# Nanobody substitutions against a Caudoviricetes peptidase

Target peptidase: MRKLEIESLEELEAIFREKTVDMTDNIREGIEEAMKNKKKTAILFEIFMDGMDTSFEISLASKEWITALENCLKHYGEWEMSDEAIDTYLLIKELKSKKL

Starting nanobody (VHH): QVQLQESGGGLVQAGGSLRLSCAASGSIDSNDAMGWYRQAPGKQRELVAHSIAGGLLLYADSVKGRFTISRDNAKNTVYLQMNSLKPEDTAVYYCNAIISGRGGDLEDYWGQGTQVTVSS

Predicted complex (target, then binder):
């Protein structure tokens, strides 16, 4: 689980709207870890926000994992990151095969 | 441009449940983030739970496991299911939306707020 320090929710939203390699890696790795541990939710980030007394947790429910990984796969393909694309494809294949 | 209308607040005993709703109208789409803040008397407004880009959900540690945010995209409505309520949850709850403006800048919109009072 990655830790992020931010000033506001708007900053956080902007970070996730910008598709970067680091964020794409974190999402893929977080889902992979949740799959290995047989969880129904991938816990991706702990957030520390300026002026807040509490921390926050960012998560992704298992119903969203295939869609999220398909987005990761698209981005890795556009960036020509073949190893990460193959890893992502294998995760998608594993998720789709669990219903058999 | 965007109007937010909260409903569902009220008075409830500790341990009880409430469900808040926020209907959005105007220039909003299913990818725009929606969520909830709260403000207790004498305190700063604090983030409770929010959707963010990519299907991600954010929860304050003080409410995770008790509160669940969900969204009905067909109705542009966000919900906050609040279970196991505590007196410390007493606050005005505000709906928030974060909308992309022209030029890619993000803009905040706020509802008028709905009172939640949890008695011991």
């Amino acid at each position: 689980m990655r830790k992020l320090e931010i000033e506001s929710l708007e900053e956080l939203e902007a970070i996730f709207r910008e598709k970067t390699v680091d964020m794409t890696d974190n999402i893929r790795e977080g889902i992979e870890e949740a799959m290995k541990n047989k969880k129904k939710t991938a816990i991706l980030f702990e957030i520390f926000m300026d002026g807040m007394d509490t921390s926050f947790e960012i998560s992704l429910a298992s119903k969203e994992w295939i869609t999220a990984l398909e987005n990761c796969l698209k981005h890795y393909g556009e960036w020509e990151m073949s190893d990460e694309a193959i890893d992502t494809y294998l995760l998608i294949k594993e998720l789709k095969s669990k219903k058999l | 441009q965007v109007q937010l209308q909260e409903s569902g607040g009220g008075l409830v005993q500790a341990g009880g449940s409430l469900r808040l709703s926020c209907a959005a109208s105007g220039s909003i789409d299913s990818n725009d983030a929606m969520g909830w803040y709260r403000q207790a008397p004498g305190k700063q407004r604090e983030l409770v739970a929010h959707s963010i880009a990519g299907g991600l959900l954010l929860y304050a540690d003080s409410v995770k496991g008790r509160f669940t945010i969900s969204r009905d995209n067909a109705k542009n409505t966000v919900y906050l299911q609040m279970n196991s309520l505590k007196p410390e949850d007493t606050a005005v709850y505000y709906c928030n939306a974060i909308i992309s403006g022209r030029g890619g800048d993000l803009e905040d919109y706020w509802g008028q707020g709905t009172q939640v009072t949890v008695s011991s």

All structures and binding outcomes were computed, not measured. Numbering is sequential along each chain rather than by an antibody scheme.

The site spanned a helix and a strand. On the target, Leu9, Leu12, Phe16, Phe56 and Ile58 formed a hydrophobic patch bordered by the charged Glu10, Glu13 and Arg17. The binder's CDR2 covered this patch and made backbone hydrogen bonds to target Glu57 and Ser59, while CDR1 and CDR3 met the helix.

## 1. A53M

The CDR2 substitution A53M gave a poorer predicted binder. Ala53 had touched target Phe16 and Arg17 and hydrogen-bonded through its backbone to Glu13. Methionine kept only Phe16, and binder Tyr37 and Ile52 lost target Leu9 and Ile58, respectively, suggesting that the loop had shifted. The starting sequence remained the working design.

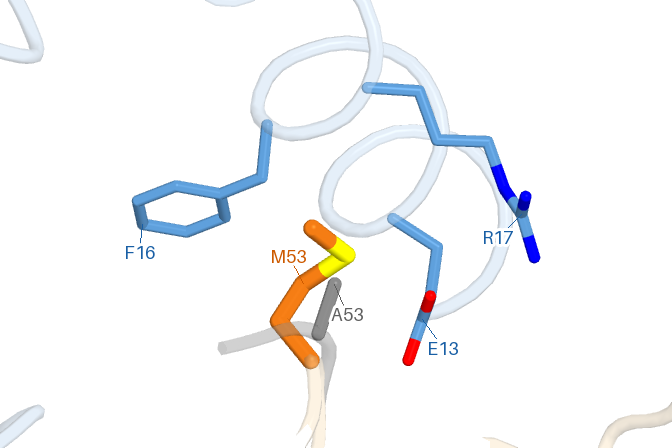
A53M near target Glu13, Phe16 and Arg17, with the old side chain gray, the new one orange and target residues blue. Here and below, any dashes link polar atoms that lie close in one sampled model; the text goes by what most predictions agree on, which may be fewer bonds.

## 2. I52L

With I52L in CDR2, the mutant was predicted to bind more tightly and became the working design. Both side chains touched target Phe16 and Ile58, but leucine exchanged Leu12 for Leu9 and Glu13. Branching farther from the backbone may have improved its fit against the helix.

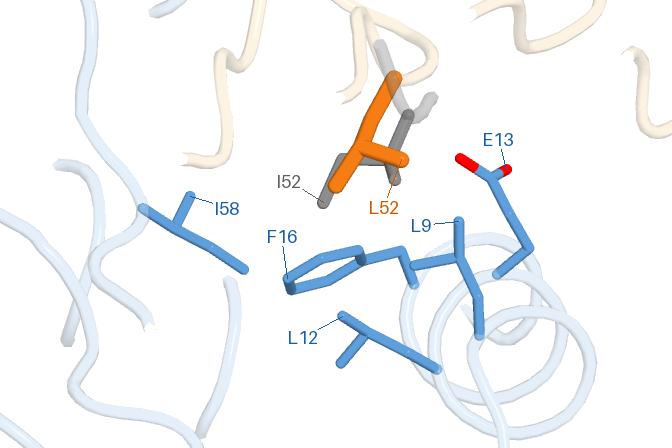
I52L among target Leu9, Leu12, Glu13, Phe16 and Ile58.

## 3. L52Y

L52Y caused a large predicted loss, so leucine stayed. Tyrosine touched target Leu12 in place of Leu9, Glu13, Phe16 and Ile58. Target Glu13 also lost its contact with binder Ala33 and its hydrogen bond to binder Ala53. The ring was probably too bulky for this space.

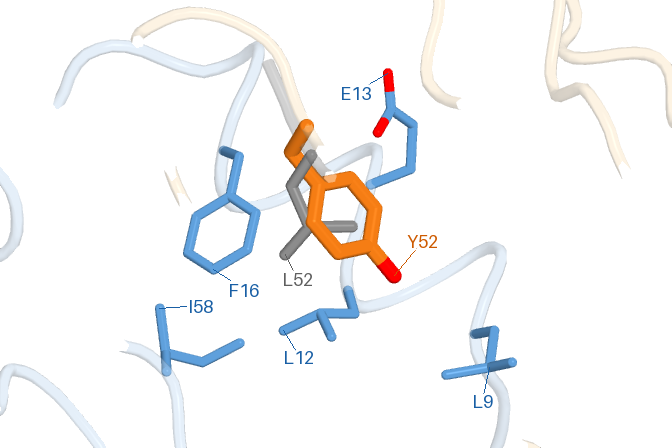
L52Y among target Leu9, Leu12, Glu13, Phe16 and Ile58.

## 4. L106I

In CDR3, L106I left predicted binding about the same and was not kept. Leucine had lain along target Glu10, Glu13, Ala14 and Arg17, whereas isoleucine reached only Glu10. The missing contacts, largely with charged residues, apparently contributed little.

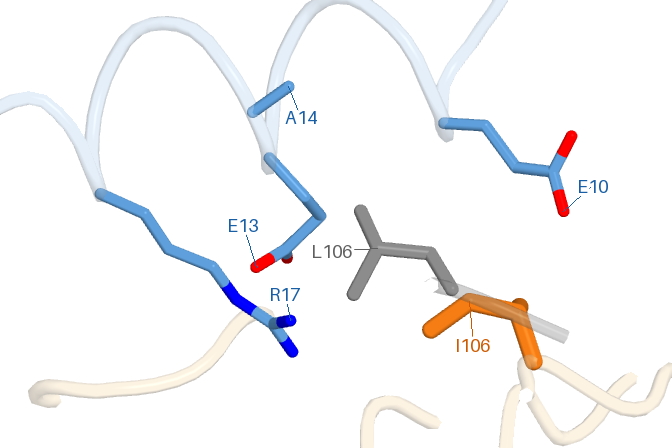
L106I beside target Glu10, Glu13, Ala14 and Arg17.

## 5. L57Y

The calculation was indifferent to L57Y in CDR2, and Leu57 remained. Tyrosine preserved the backbone hydrogen bond with target Ser59 and added contact with Glu64. Binder Ala53 gained target Phe16 and Arg17, while binder Leu52 traded target Leu9 for Leu12. Position 57 seemed to contribute mainly through its backbone.

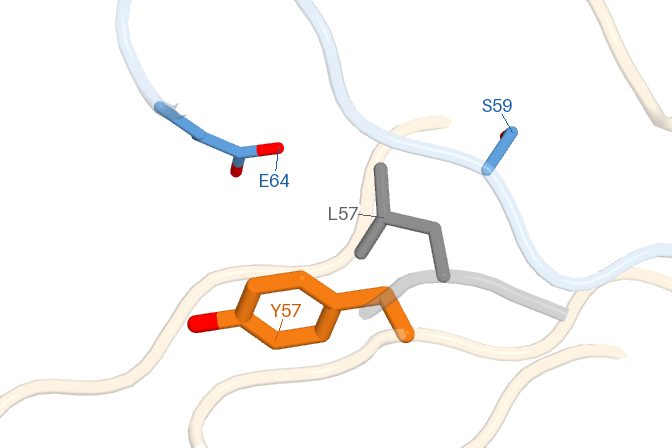
L57Y with target Ser59 and Glu64.

## 6. L58F

The CDR2 mutant L58F was far less likely to bind, by the model, and was discarded. Leucine had rested against target Phe56 and Ile58. With phenylalanine, the binder could not be placed reliably, so crowding by the rigid ring was only a possible explanation.

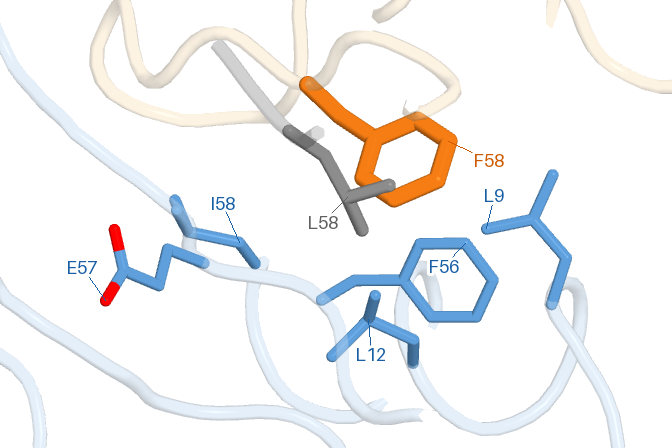
L58F near target Leu9, Leu12, Phe56 and Ile58.

## 7. A53M

Made on the design carrying Leu52, A53M produced a predicted gain and was carried forward. Alanine here had offered only its backbone hydrogen bond to target Glu13. Methionine kept that bond and added packing against Phe16 and Arg17. Beside Ile52 the same substitution had broken the bond, so the neighboring side chain appeared to determine whether methionine could fit.

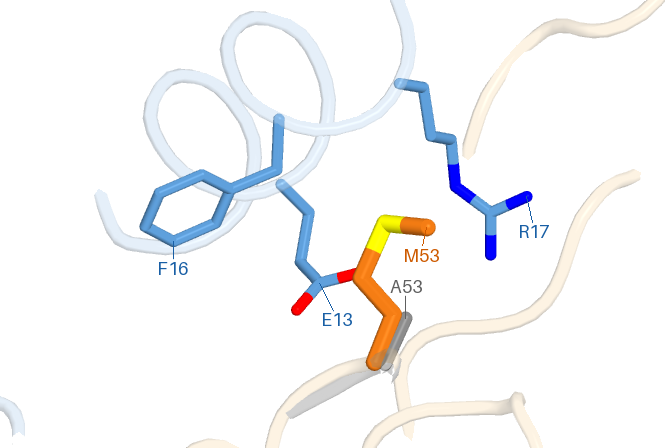
A53M with target Glu13, Phe16 and Arg17.

## 8. G55T

G55T in CDR2 was strongly disfavored by the calculation. Glycine had only grazed target Ser59, Leu60 and Glu64; threonine settled against Glu64. Binder Ala33 and Leu52 lost target Glu13, and binder Leu47 lost target Met49, although contacts formed with target Leu9 and Leu12. Glycine, which was retained, may have allowed a turn that threonine strained.

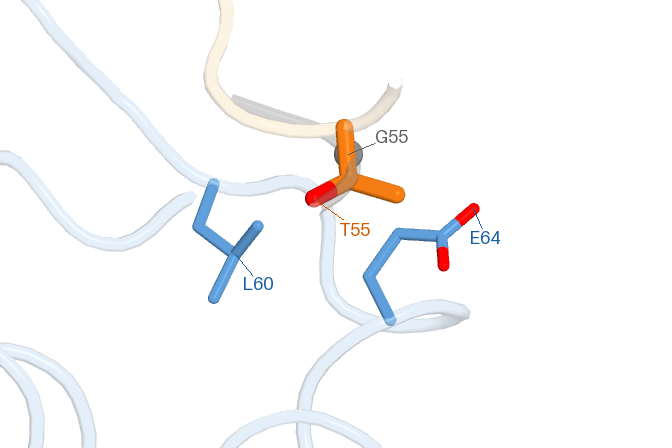
G55T beside target Leu60 and Glu64.

## 9. E107L

Predicted binding hardly changed with E107L in CDR3, and glutamate stayed. Neither side chain made lasting contact with the target, which probably explained why removing the charge mattered so little.

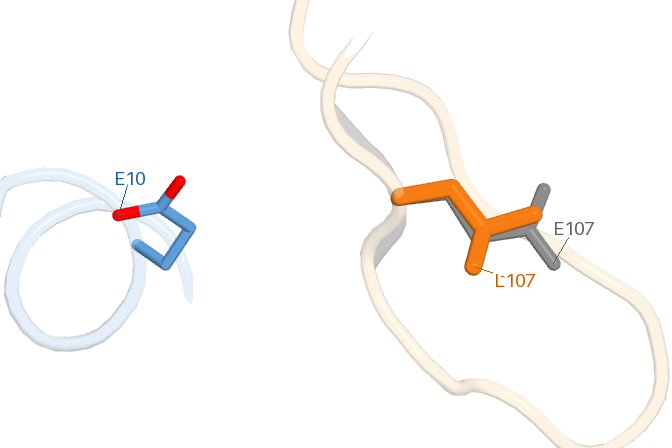
E107L shown with target Glu10.

## 10. A33M

A33M in CDR1 made a better predicted binder and joined the working design. Methionine touched target Glu13, as alanine had. Meanwhile, binder Asp32 lost its salt bridge to target Arg17, and binder Leu47 and Leu52 lost target Met49 and Leu9, respectively. These contacts did not explain the gain, though the longer side chain may have covered Glu13 more fully.

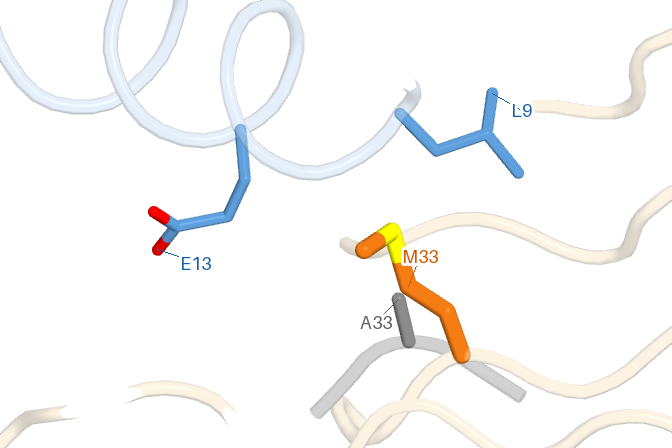
A33M near target Leu9 and Glu13.

## 11. L58M

L58M brought neither a predicted gain nor a loss, so leucine was kept. Methionine preserved the contacts with target Phe56 and Ile58 and extended to Leu9 and Ile47. A flexible chain seemed acceptable where phenylalanine had not been, but its added reach gave no evident benefit.

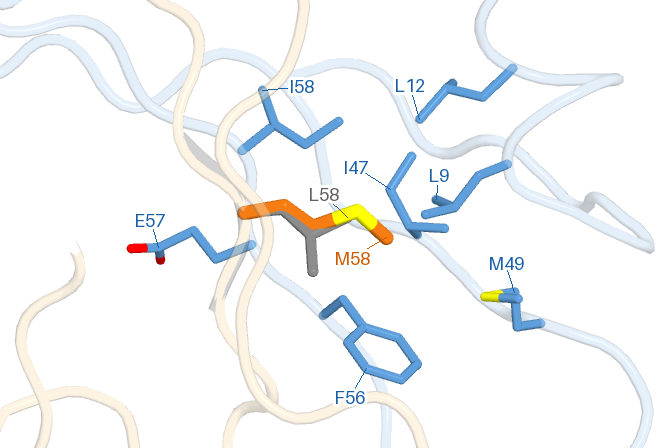
L58M among target Leu9, Ile47, Phe56 and Ile58.

## 12. M33V

The M33V mutant was predicted to bind more weakly and was set aside. Valine still touched target Glu13, and binder Met53 gained contact with target Arg17. The contacts gave no clear cause; the short, branched side chain perhaps filled the space less well.

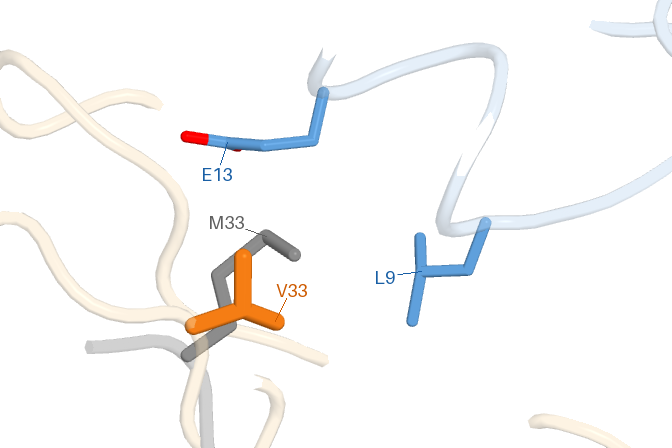
M33V near target Leu9 and Glu13.

## 13. M33N

M33N gave a much poorer predicted binder, and Met33 stayed. Asparagine replaced packing against target Glu13 with a hydrogen bond. Binder Leu52 and Met53 gained target Glu13 and Arg17, respectively, while binder Ile98 lost target Glu10. The new bond may not have repaid the cost of removing water from a polar amide.

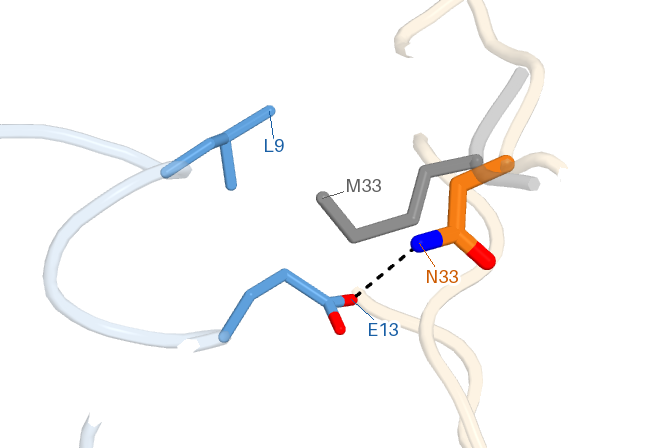
M33N near target Leu9 and Glu13.

## 14. L56M

With L56M in CDR2, the mutant was about as likely to bind, by the model, and was not adopted. Methionine held target Phe16 and Ile58 while exchanging Leu60 for Leu44, apparently an even trade of hydrophobic partners.

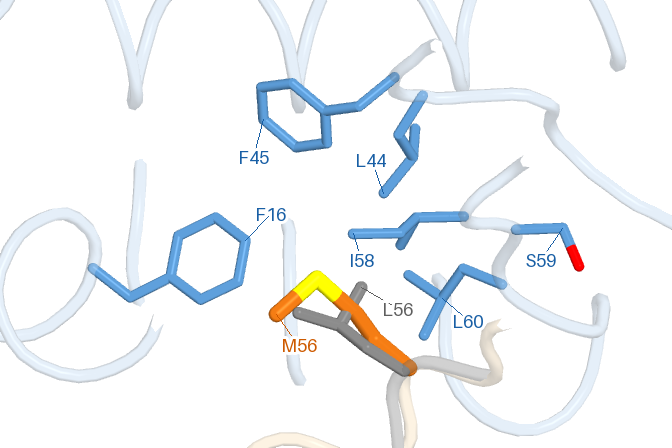
L56M among target Phe16, Leu44, Ile58 and Leu60.

## 15. D108G

D108G in CDR3 was neutral in the calculation, leaving the working design unchanged. Aspartate had sat close to the similarly charged target Glu10, whereas glycine made no persistent contact. Either the repulsion was mild, or added loop flexibility may have offset its removal.

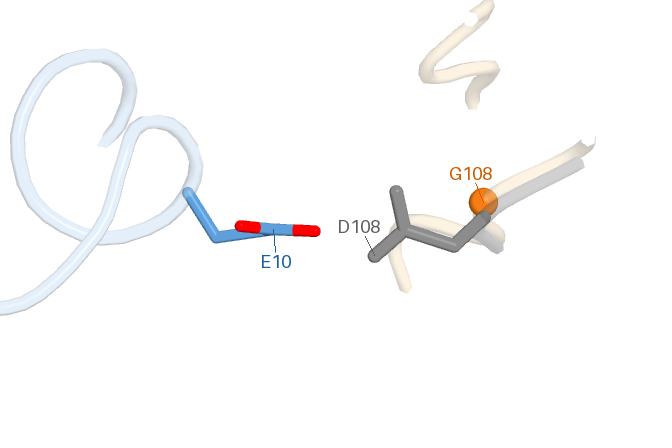
D108G beside target Glu10.

## 16. L56I

L56I led to a predicted loss and was dropped. Isoleucine kept target Phe16 but gave up Ile58 and Leu60, and binder Leu52 also lost target Ile58. Since methionine had shed Leu60 without penalty, the likelier cause was that branching near the backbone left target Ile58 less well covered.

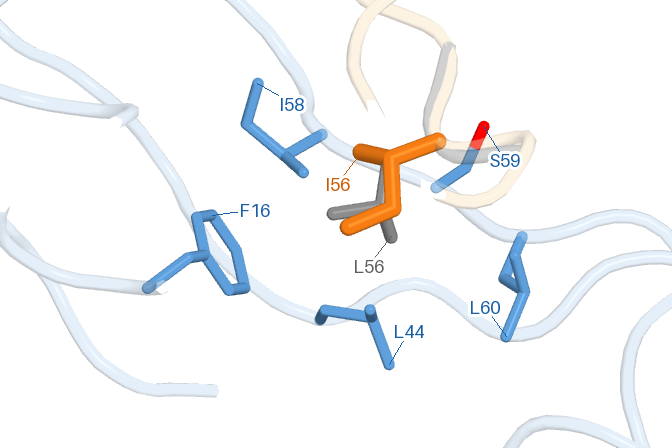
L56I among target Phe16, Leu44, Ile58 and Leu60.

## The final design

The best design carried A33M, I52L and A53M, and was a far better predicted binder than the start, with a confidently modelled interface.

Final sequence: QVQLQESGGGLVQAGGSLRLSCAASGSIDSNDMMGWYRQAPGKQRELVAHSLMGGLLLYADSVKGRFTISRDNAKNTVYLQMNSLKPEDTAVYYCNAIISGRGGDLEDYWGQGTQVTVSS

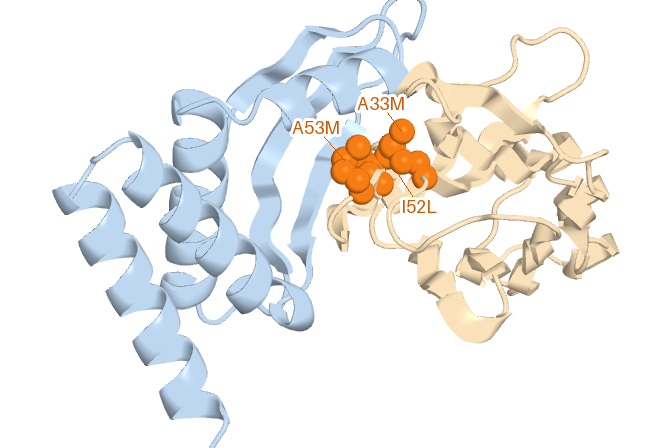
The final complex, with the target pale blue, the binder pale orange and the substituted side chains as orange spheres.

## What the target wants

The predictions favored nonpolar, non-aromatic side chains over the helix and strand. On the binder, that meant Met33 against target Glu13, Leu52 against target Ile58, and Met53 against target Glu13 and Phe16, the last only once Leu52 was present. Leucine or methionine suited binder positions 56 and 58, both of which covered target Ile58.

Binder Leu57, Tyr59 and Asp61 kept backbone hydrogen bonds with target Ser59, Glu57 and Ser55, respectively. Binder Leu47, His50 and Ile98 covered target Leu9, and binder Lys64 formed a salt bridge with target Glu57. Of these positions, only 57 was varied, and like 106 to 108 it was indifferent to the substitution tried.

The predictions disfavored the aromatic rings tried at binder positions 52 and 58, isoleucine at 52 and 56, shorter or polar residues at 33, and threonine in place of Gly55. Overall, they favored side chains of fitting shape over simply adding contacts.